The starting design is a helical minibinder of 76 residues that sets the end of its first helix, and the loop after it, into an aromatic pocket of a peptidylprolyl isomerase. All structures and binding outcomes described here are computed, not measured.

Target sequence: MGVNVEVLSPGDGQTYPKTGQTVVVHYTGTLANGKKFDSSRDRGVPFKFKIGKGEVIKGWDQGVAQMCVGERARLTCPPEVAYGPRGHPGVIPPNATLIFDVELLKVE

Starting design: SEEQRETRRRIIRVAVRMLVLGSAQEEMLEELEELIERVDGSERAIELLELLLRSFPDMSPEDRERVERMIRRLRR

Predicted complex (target, then binder):
């Protein structure tokens, strides 16, 4: 229904981010066609955002909130928590599901 | 030139990242500004920057002006 969170590697089981906190992640994202579009791991610089504030797509705000520190998970973001029936023409197709391999490194 | 083509490709990659993640962070905007100073032009980059403006309605007026300035530079 919303984001699907599949645990790939467990975290500490204790430290979960709260709305408004800054989370630090590594991610690899693939488009609906399976092509990798970006990876913070390739850049060697983690990505930071304030969780629950709409700084990222809904799938990330909802999905990363379910992760604990140290956890690596596959977030499957159906269009309802990404870009819906419109997408972004030329970038994200209509009704696209976006898939992210996300590792929650820390909460700041 | 090959340097110009690579610069255009990097601009496109940063803009696509912003659109896919739904995020317009300072470091991404700074990277775009730097790359756009070095390029002669790109209609694809203009399209993506205009899409960014439509996709981030809550962007600060300052950041919105930064993106608009990038578009103007690409068109000259």

Binder residues Val20 and Leu21 occupy the pocket, while the neighboring backbone hydrogen-bonds to the target's Tyr83 and Ile57. The second and third helices add contacts around the rim. This design is the first running best.

## Trial 1: Arg17

Changing binder Arg17 to Leu is expected to reduce affinity. The arginine forms a salt bridge with target Asp38 and lies against target Arg43 despite their like charges. The variant has no reliable pose, suggesting that the salt bridge outweighs the repulsion.

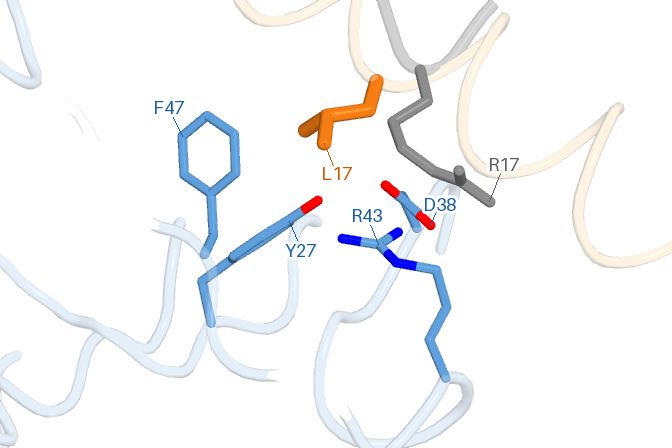
Arg17 to Leu near target Asp38 and Arg43, with the old side chain gray, the new one orange and target residues blue. Each close-up shows one of several predicted models, with close polar atoms joined by dashes; the description keeps to bonds found in a majority of the models.

## Trial 2: Arg17 and Leu21

With Arg17 to Gln and Leu21 to Asp, computed binding goes down sharply. Leu21 normally nestles among target Tyr27, Phe47 and Trp60. The variant's placement is uncertain, but burying a carboxylate there is probably costly, and glutamine also gives up the salt bridge.

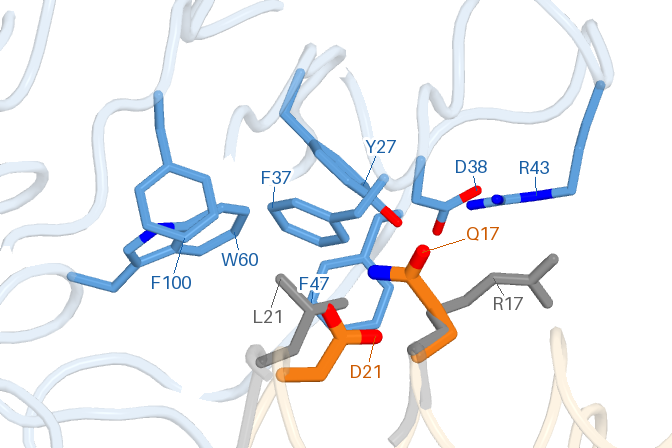
Arg17 to Gln and Leu21 to Asp, laid onto the earlier pose near target Asp38 and Trp60.

## Trial 3: Gln25

The modelled interface deteriorates on changing Gln25 to His. This loop glutamine rests on target Phe47 and hydrogen-bonds to the backbone of target Lys48. A rigid imidazole may be unable to do both, though no dependable pose confirms this.

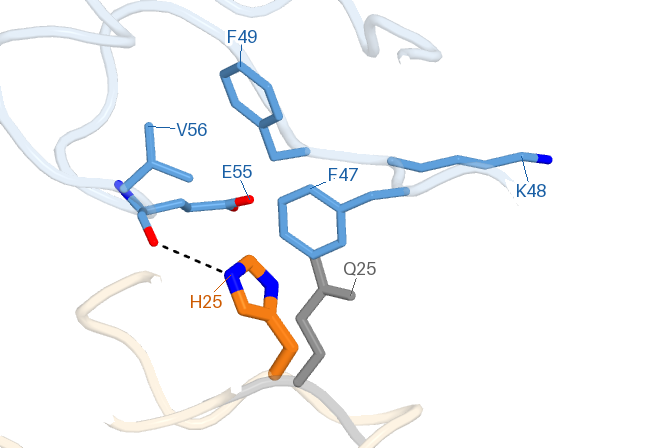
Gln25 to His beside target Phe47 and Lys48.

## Trial 4: Val20

Val20 to Phe is expected to enhance affinity greatly, and the variant becomes the running best. Valine touches target Phe37, Ile92 and Phe100. Phenylalanine gives up Phe100 but also reaches Leu31, Val91 and Leu98, keeping the backbone hydrogen bond to Tyr83. The ring appears to fill hydrophobic space that valine leaves empty. Nearby, target Val91 now meets binder Leu51 instead of binder Val16.

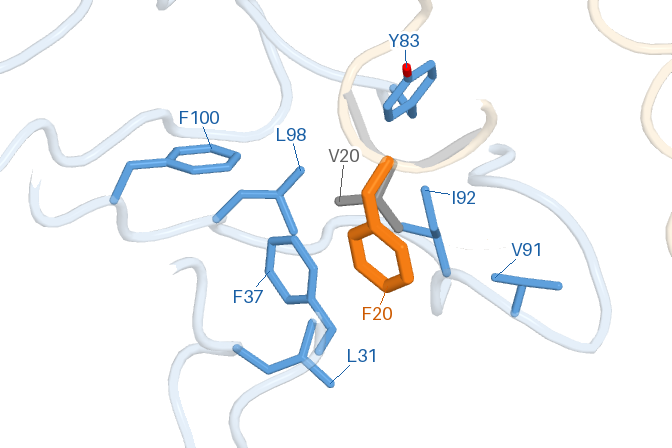
Val20 to Phe among target Leu31, Phe37, Val91, Ile92 and Leu98.

## Trial 5: Ser23 and Leu51

A variant combining Ser23 to Trp and Leu51 to Phe is predicted to bind far more weakly. Ser23 hydrogen-bonds to the backbone of target Glu55, and Leu51 leans on target His88 and Val91. Either bulky replacement could crowd the rim, and the binder no longer docks convincingly.

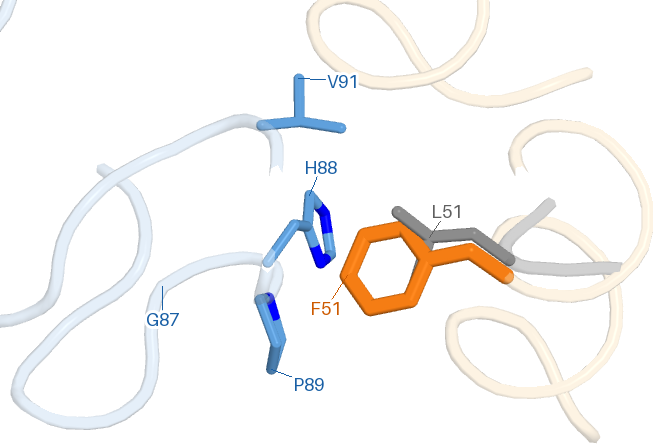
Leu51 to Phe, laid onto the earlier pose beside target His88 and Val91.

## Trial 6: Phe20

Computed binding falls steeply when Phe20 changes to Ser. A small hydroxyl side chain can hardly replace a ring surrounded by target Leu31, Phe37 and their nonpolar neighbors. The loss of a settled pose fits a role for Phe20 as an anchor.

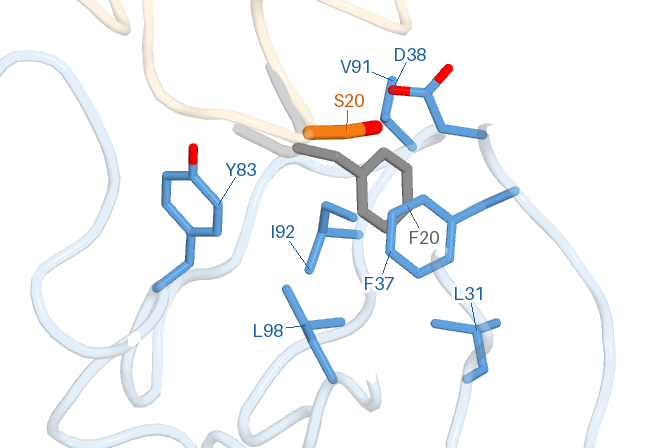
Phe20 to Ser among target Leu31, Phe37 and Ile92.

## Trial 7: Gln25 and Met28

Together, Gln25 to Tyr and Met28 to Glu make the modelled interface deteriorate badly. Both original residues cover target Phe47. Tyrosine may forfeit the hydrogen bond to target Lys48, and glutamate suits an aromatic face poorly, but the pose is unclear and the effects cannot be separated.

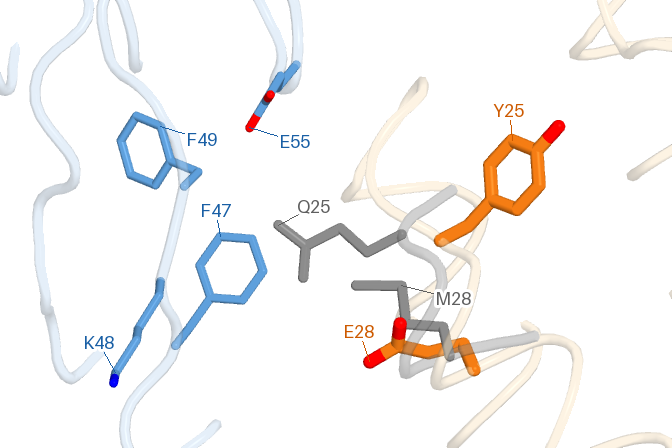
Gln25 to Tyr and Met28 to Glu near target Phe47 and Lys48.

## Trial 8: Arg17

Arg17 to Asp is expected to reduce affinity severely. In the running best, arginine still lies against target Asp38 and Arg43, although without the salt bridge. Aspartate, which yields no clear pose, probably loses that packing and repels Asp38 more than it benefits from Arg43.

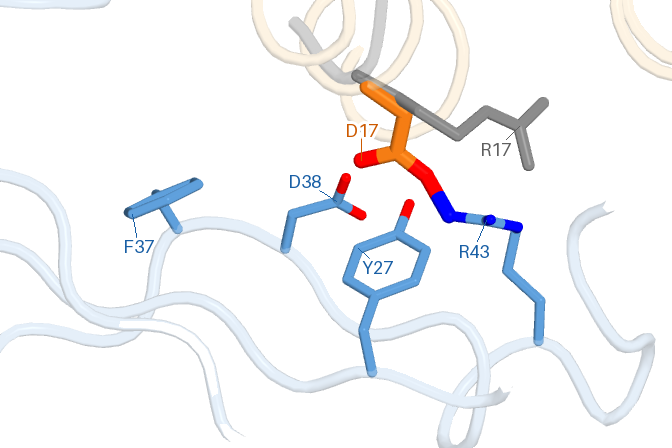
Arg17 to Asp beside target Asp38 and Arg43.

## Trial 9: Leu21 and Gln25

After Leu21 to Lys and Gln25 to Asp, computed binding drops heavily. The binder cannot be placed reliably. Lysine would bring charge into the aromatic pocket around target Trp60, while aspartate cannot donate a hydrogen bond as glutamine can.

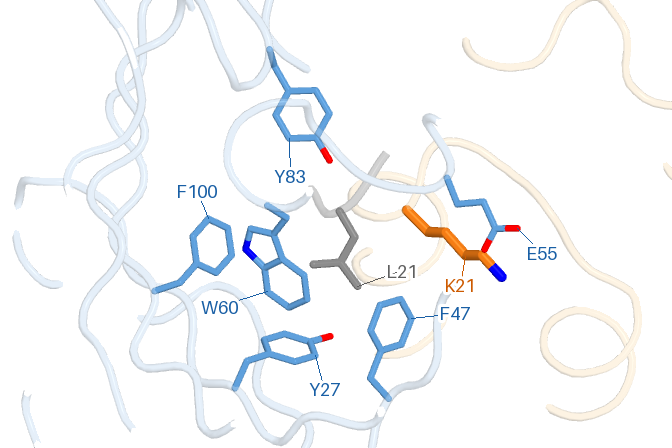
Leu21 to Lys among target Tyr27, Phe47 and Trp60.

## Trial 10: Val39 and Ser55

With Val39 to Ile and Ser55 to Gly, the design is predicted to bind more tightly, and both edits join the running best. Binder position 39 has no lasting target contact before or after. Glycine loses serine's hydrogen bond to target His88 and only grazes it, and binder Leu51 also leaves His88. These losses do not explain the gain, and neither edit can be credited alone.

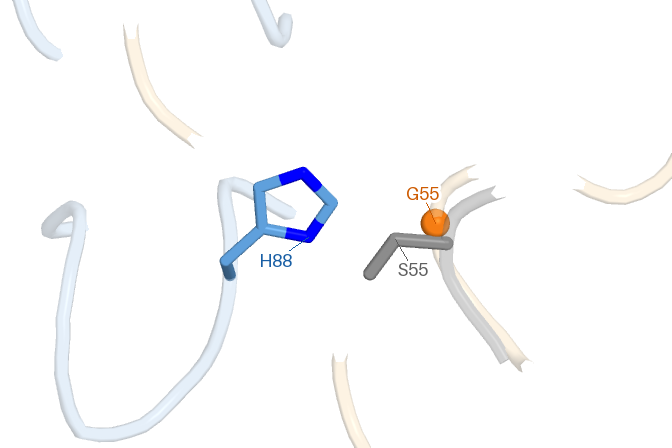
Ser55 to Gly beside target His88.

## Trial 11: Leu52 and Val67

The modelled interface deteriorates markedly with Leu52 to Met and Val67 to Ile. These positions, in the binder's third and fourth helices, make no consistent target contact in either form. Disturbed packing within the binder is one possible cause.

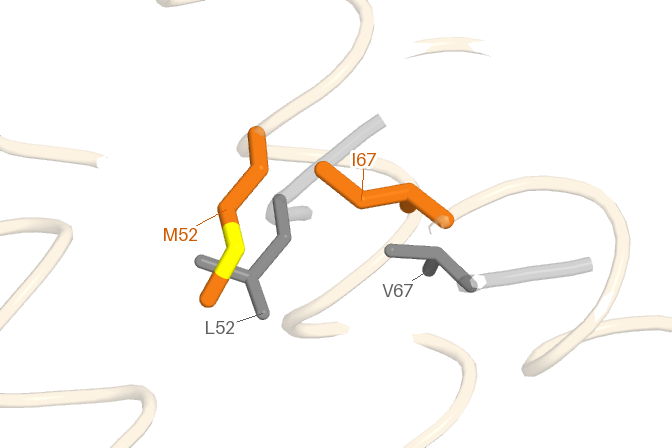
Leu52 to Met and Val67 to Ile, with no target residue close enough to draw.

## Trial 12: Leu29 and Asp58

Leu29 to Phe with Asp58 to Asn leaves computed binding essentially unchanged, and neither is kept. The sites, in the binder's second helix and a loop, do not steadily engage the target before or after.

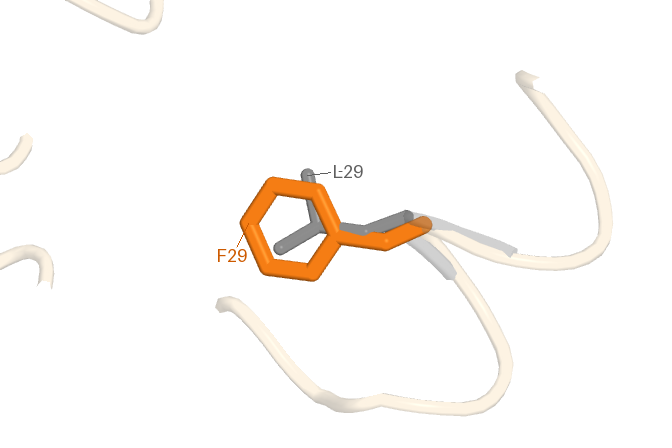
Leu29 to Phe, with no target residue nearby.

## Trial 13: Pro57

Changing Pro57 to Asp gives a design predicted to bind more weakly. Contacts offer no explanation, since neither residue holds on to the target. Proline's rigidity may help shape this binder loop.

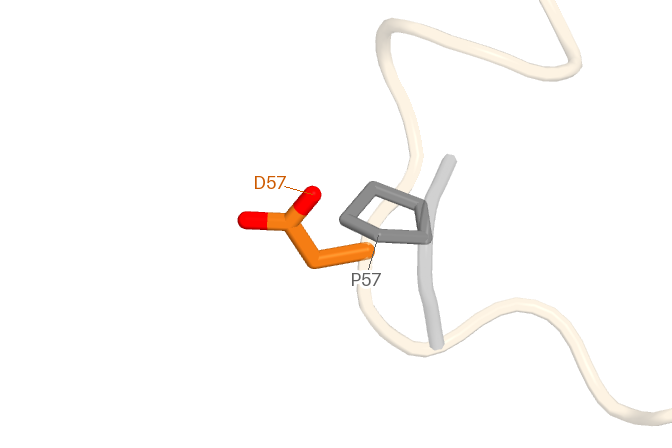
Pro57 to Asp, with no target residue in range.

## Trial 14: Arg17 and Leu19

Arg17 to Val with Leu19 to His is expected to reduce affinity greatly. Leu19 lies against target His88 and Val91, its backbone bonded to target Tyr83. Histidine is more polar, and valine lacks arginine's reach toward target Asp38, so either could account for the ill-defined pose.

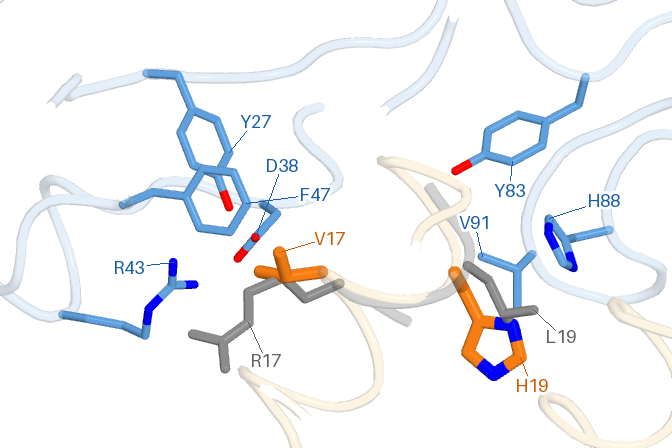
Arg17 to Val and Leu19 to His near target Asp38, His88 and Val91.

## Trial 15: Asp58

Computed binding goes down with Asp58 to Asn alone. This loop position still has no stable target contact, and binder Arg17 even regains its salt bridge to target Asp38, so the decline is unexplained. Leu29 to Phe may offset it in trial 12.

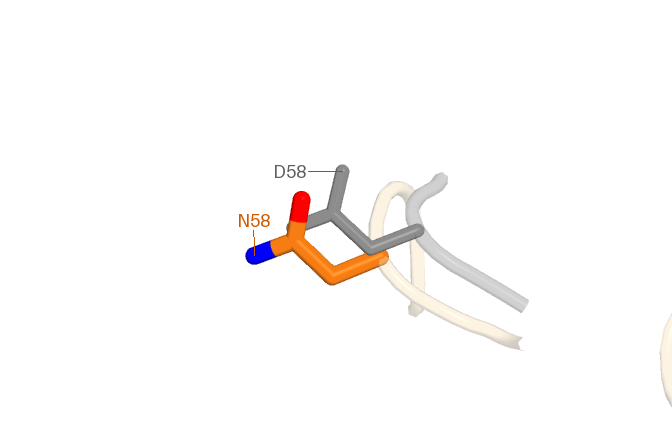
Asp58 to Asn, with no target residue nearby.

## Trial 16: Leu21 and Leu51

The variant carrying Leu21 to Ile and Leu51 to Met is predicted to bind much more weakly. Both positions keep their partners, and binder Val16 regains target Val91, so lost contacts are not the explanation. Isoleucine's branching or methionine's flexibility may make the same contacts less favorable.

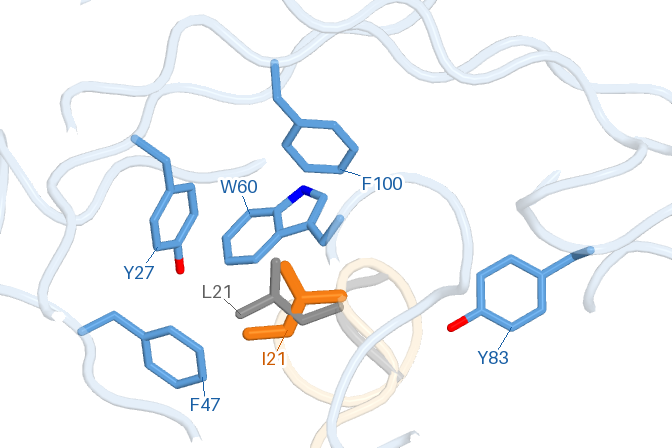
Leu21 to Ile among target Tyr27, Phe47 and Trp60.

## Trial 17: Phe20 and Leu21

Under Phe20 to Leu and Leu21 to Trp, the modelled interface deteriorates severely. Both residues remain hydrophobic, yet no trustworthy pose emerges. Leucine may underfill the space by target Phe37, while tryptophan may overfill that by target Trp60.

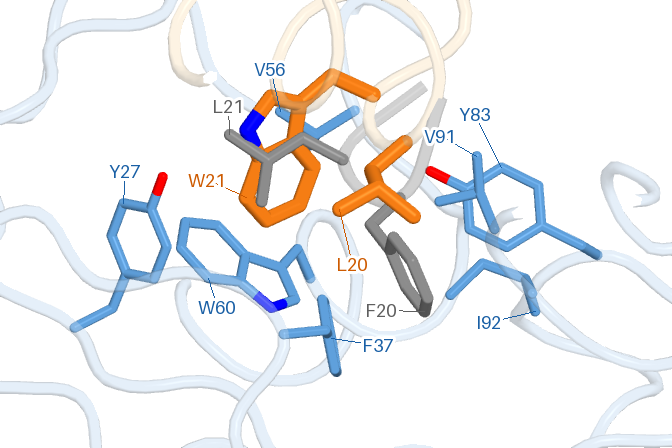
Phe20 to Leu and Leu21 to Trp near target Phe37 and Trp60.

## Trial 18: Leu19 and Leu21

Leu19 to His and Leu21 to Asn send computed binding far down. Polar groups replace the leucines that meet target Val91 and Trp60, respectively. The docking is uncertain, plausibly because less nonpolar surface can be buried.

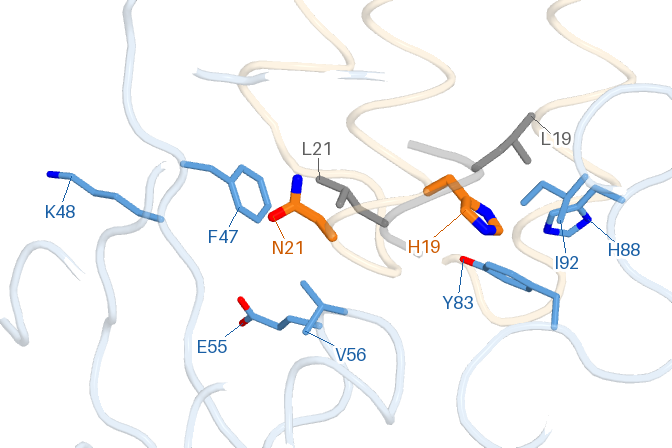
Leu19 to His and Leu21 to Asn, laid onto the earlier pose near target Phe47, Tyr83 and His88.

## The final design and its interface

The overall best is the design from trial 10, carrying Val20 to Phe, Val39 to Ile and Ser55 to Gly. Its interface is modelled with confidence, and it is predicted to bind far more tightly than the start.

Final design: SEEQRETRRRIIRVAVRMLFLGSAQEEMLEELEELIERIDGSERAIELLELLLRGFPDMSPEDRERVERMIRRLRR

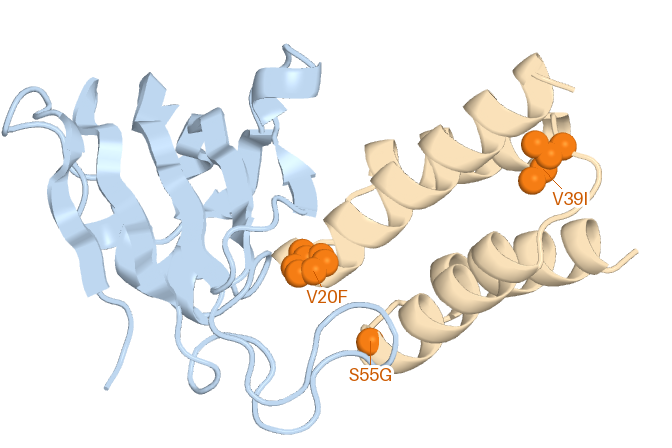
The final complex, with the target pale blue, the binder pale orange and side chains that differ from the start as orange spheres.

The predictions favor adjacent hydrophobic anchors of different shapes: phenylalanine at binder position 20, reaching target Leu31 and Leu98, and leucine at 21, against target Tyr27, Phe47 and Trp60. The surrounding backbone hydrogen-bonds to target Tyr83 and Ile57.

At the rim, they favor the binder's long, positive Arg17 beside target Asp38 and its Gln25 amide at the backbone of target Lys48. A small hydrogen-bonding side chain at binder position 23 and nonpolar ones at 19, 28 and 51 also appear preferred, although this evidence, like that for position 21, comes only from paired edits.

They disfavor polar or charged anchors, shrinking position 20, and replacing Arg17 with an acidic or aliphatic residue. Even conservative edits away from the target can lower computed binding, so the supporting helices and loops need care too.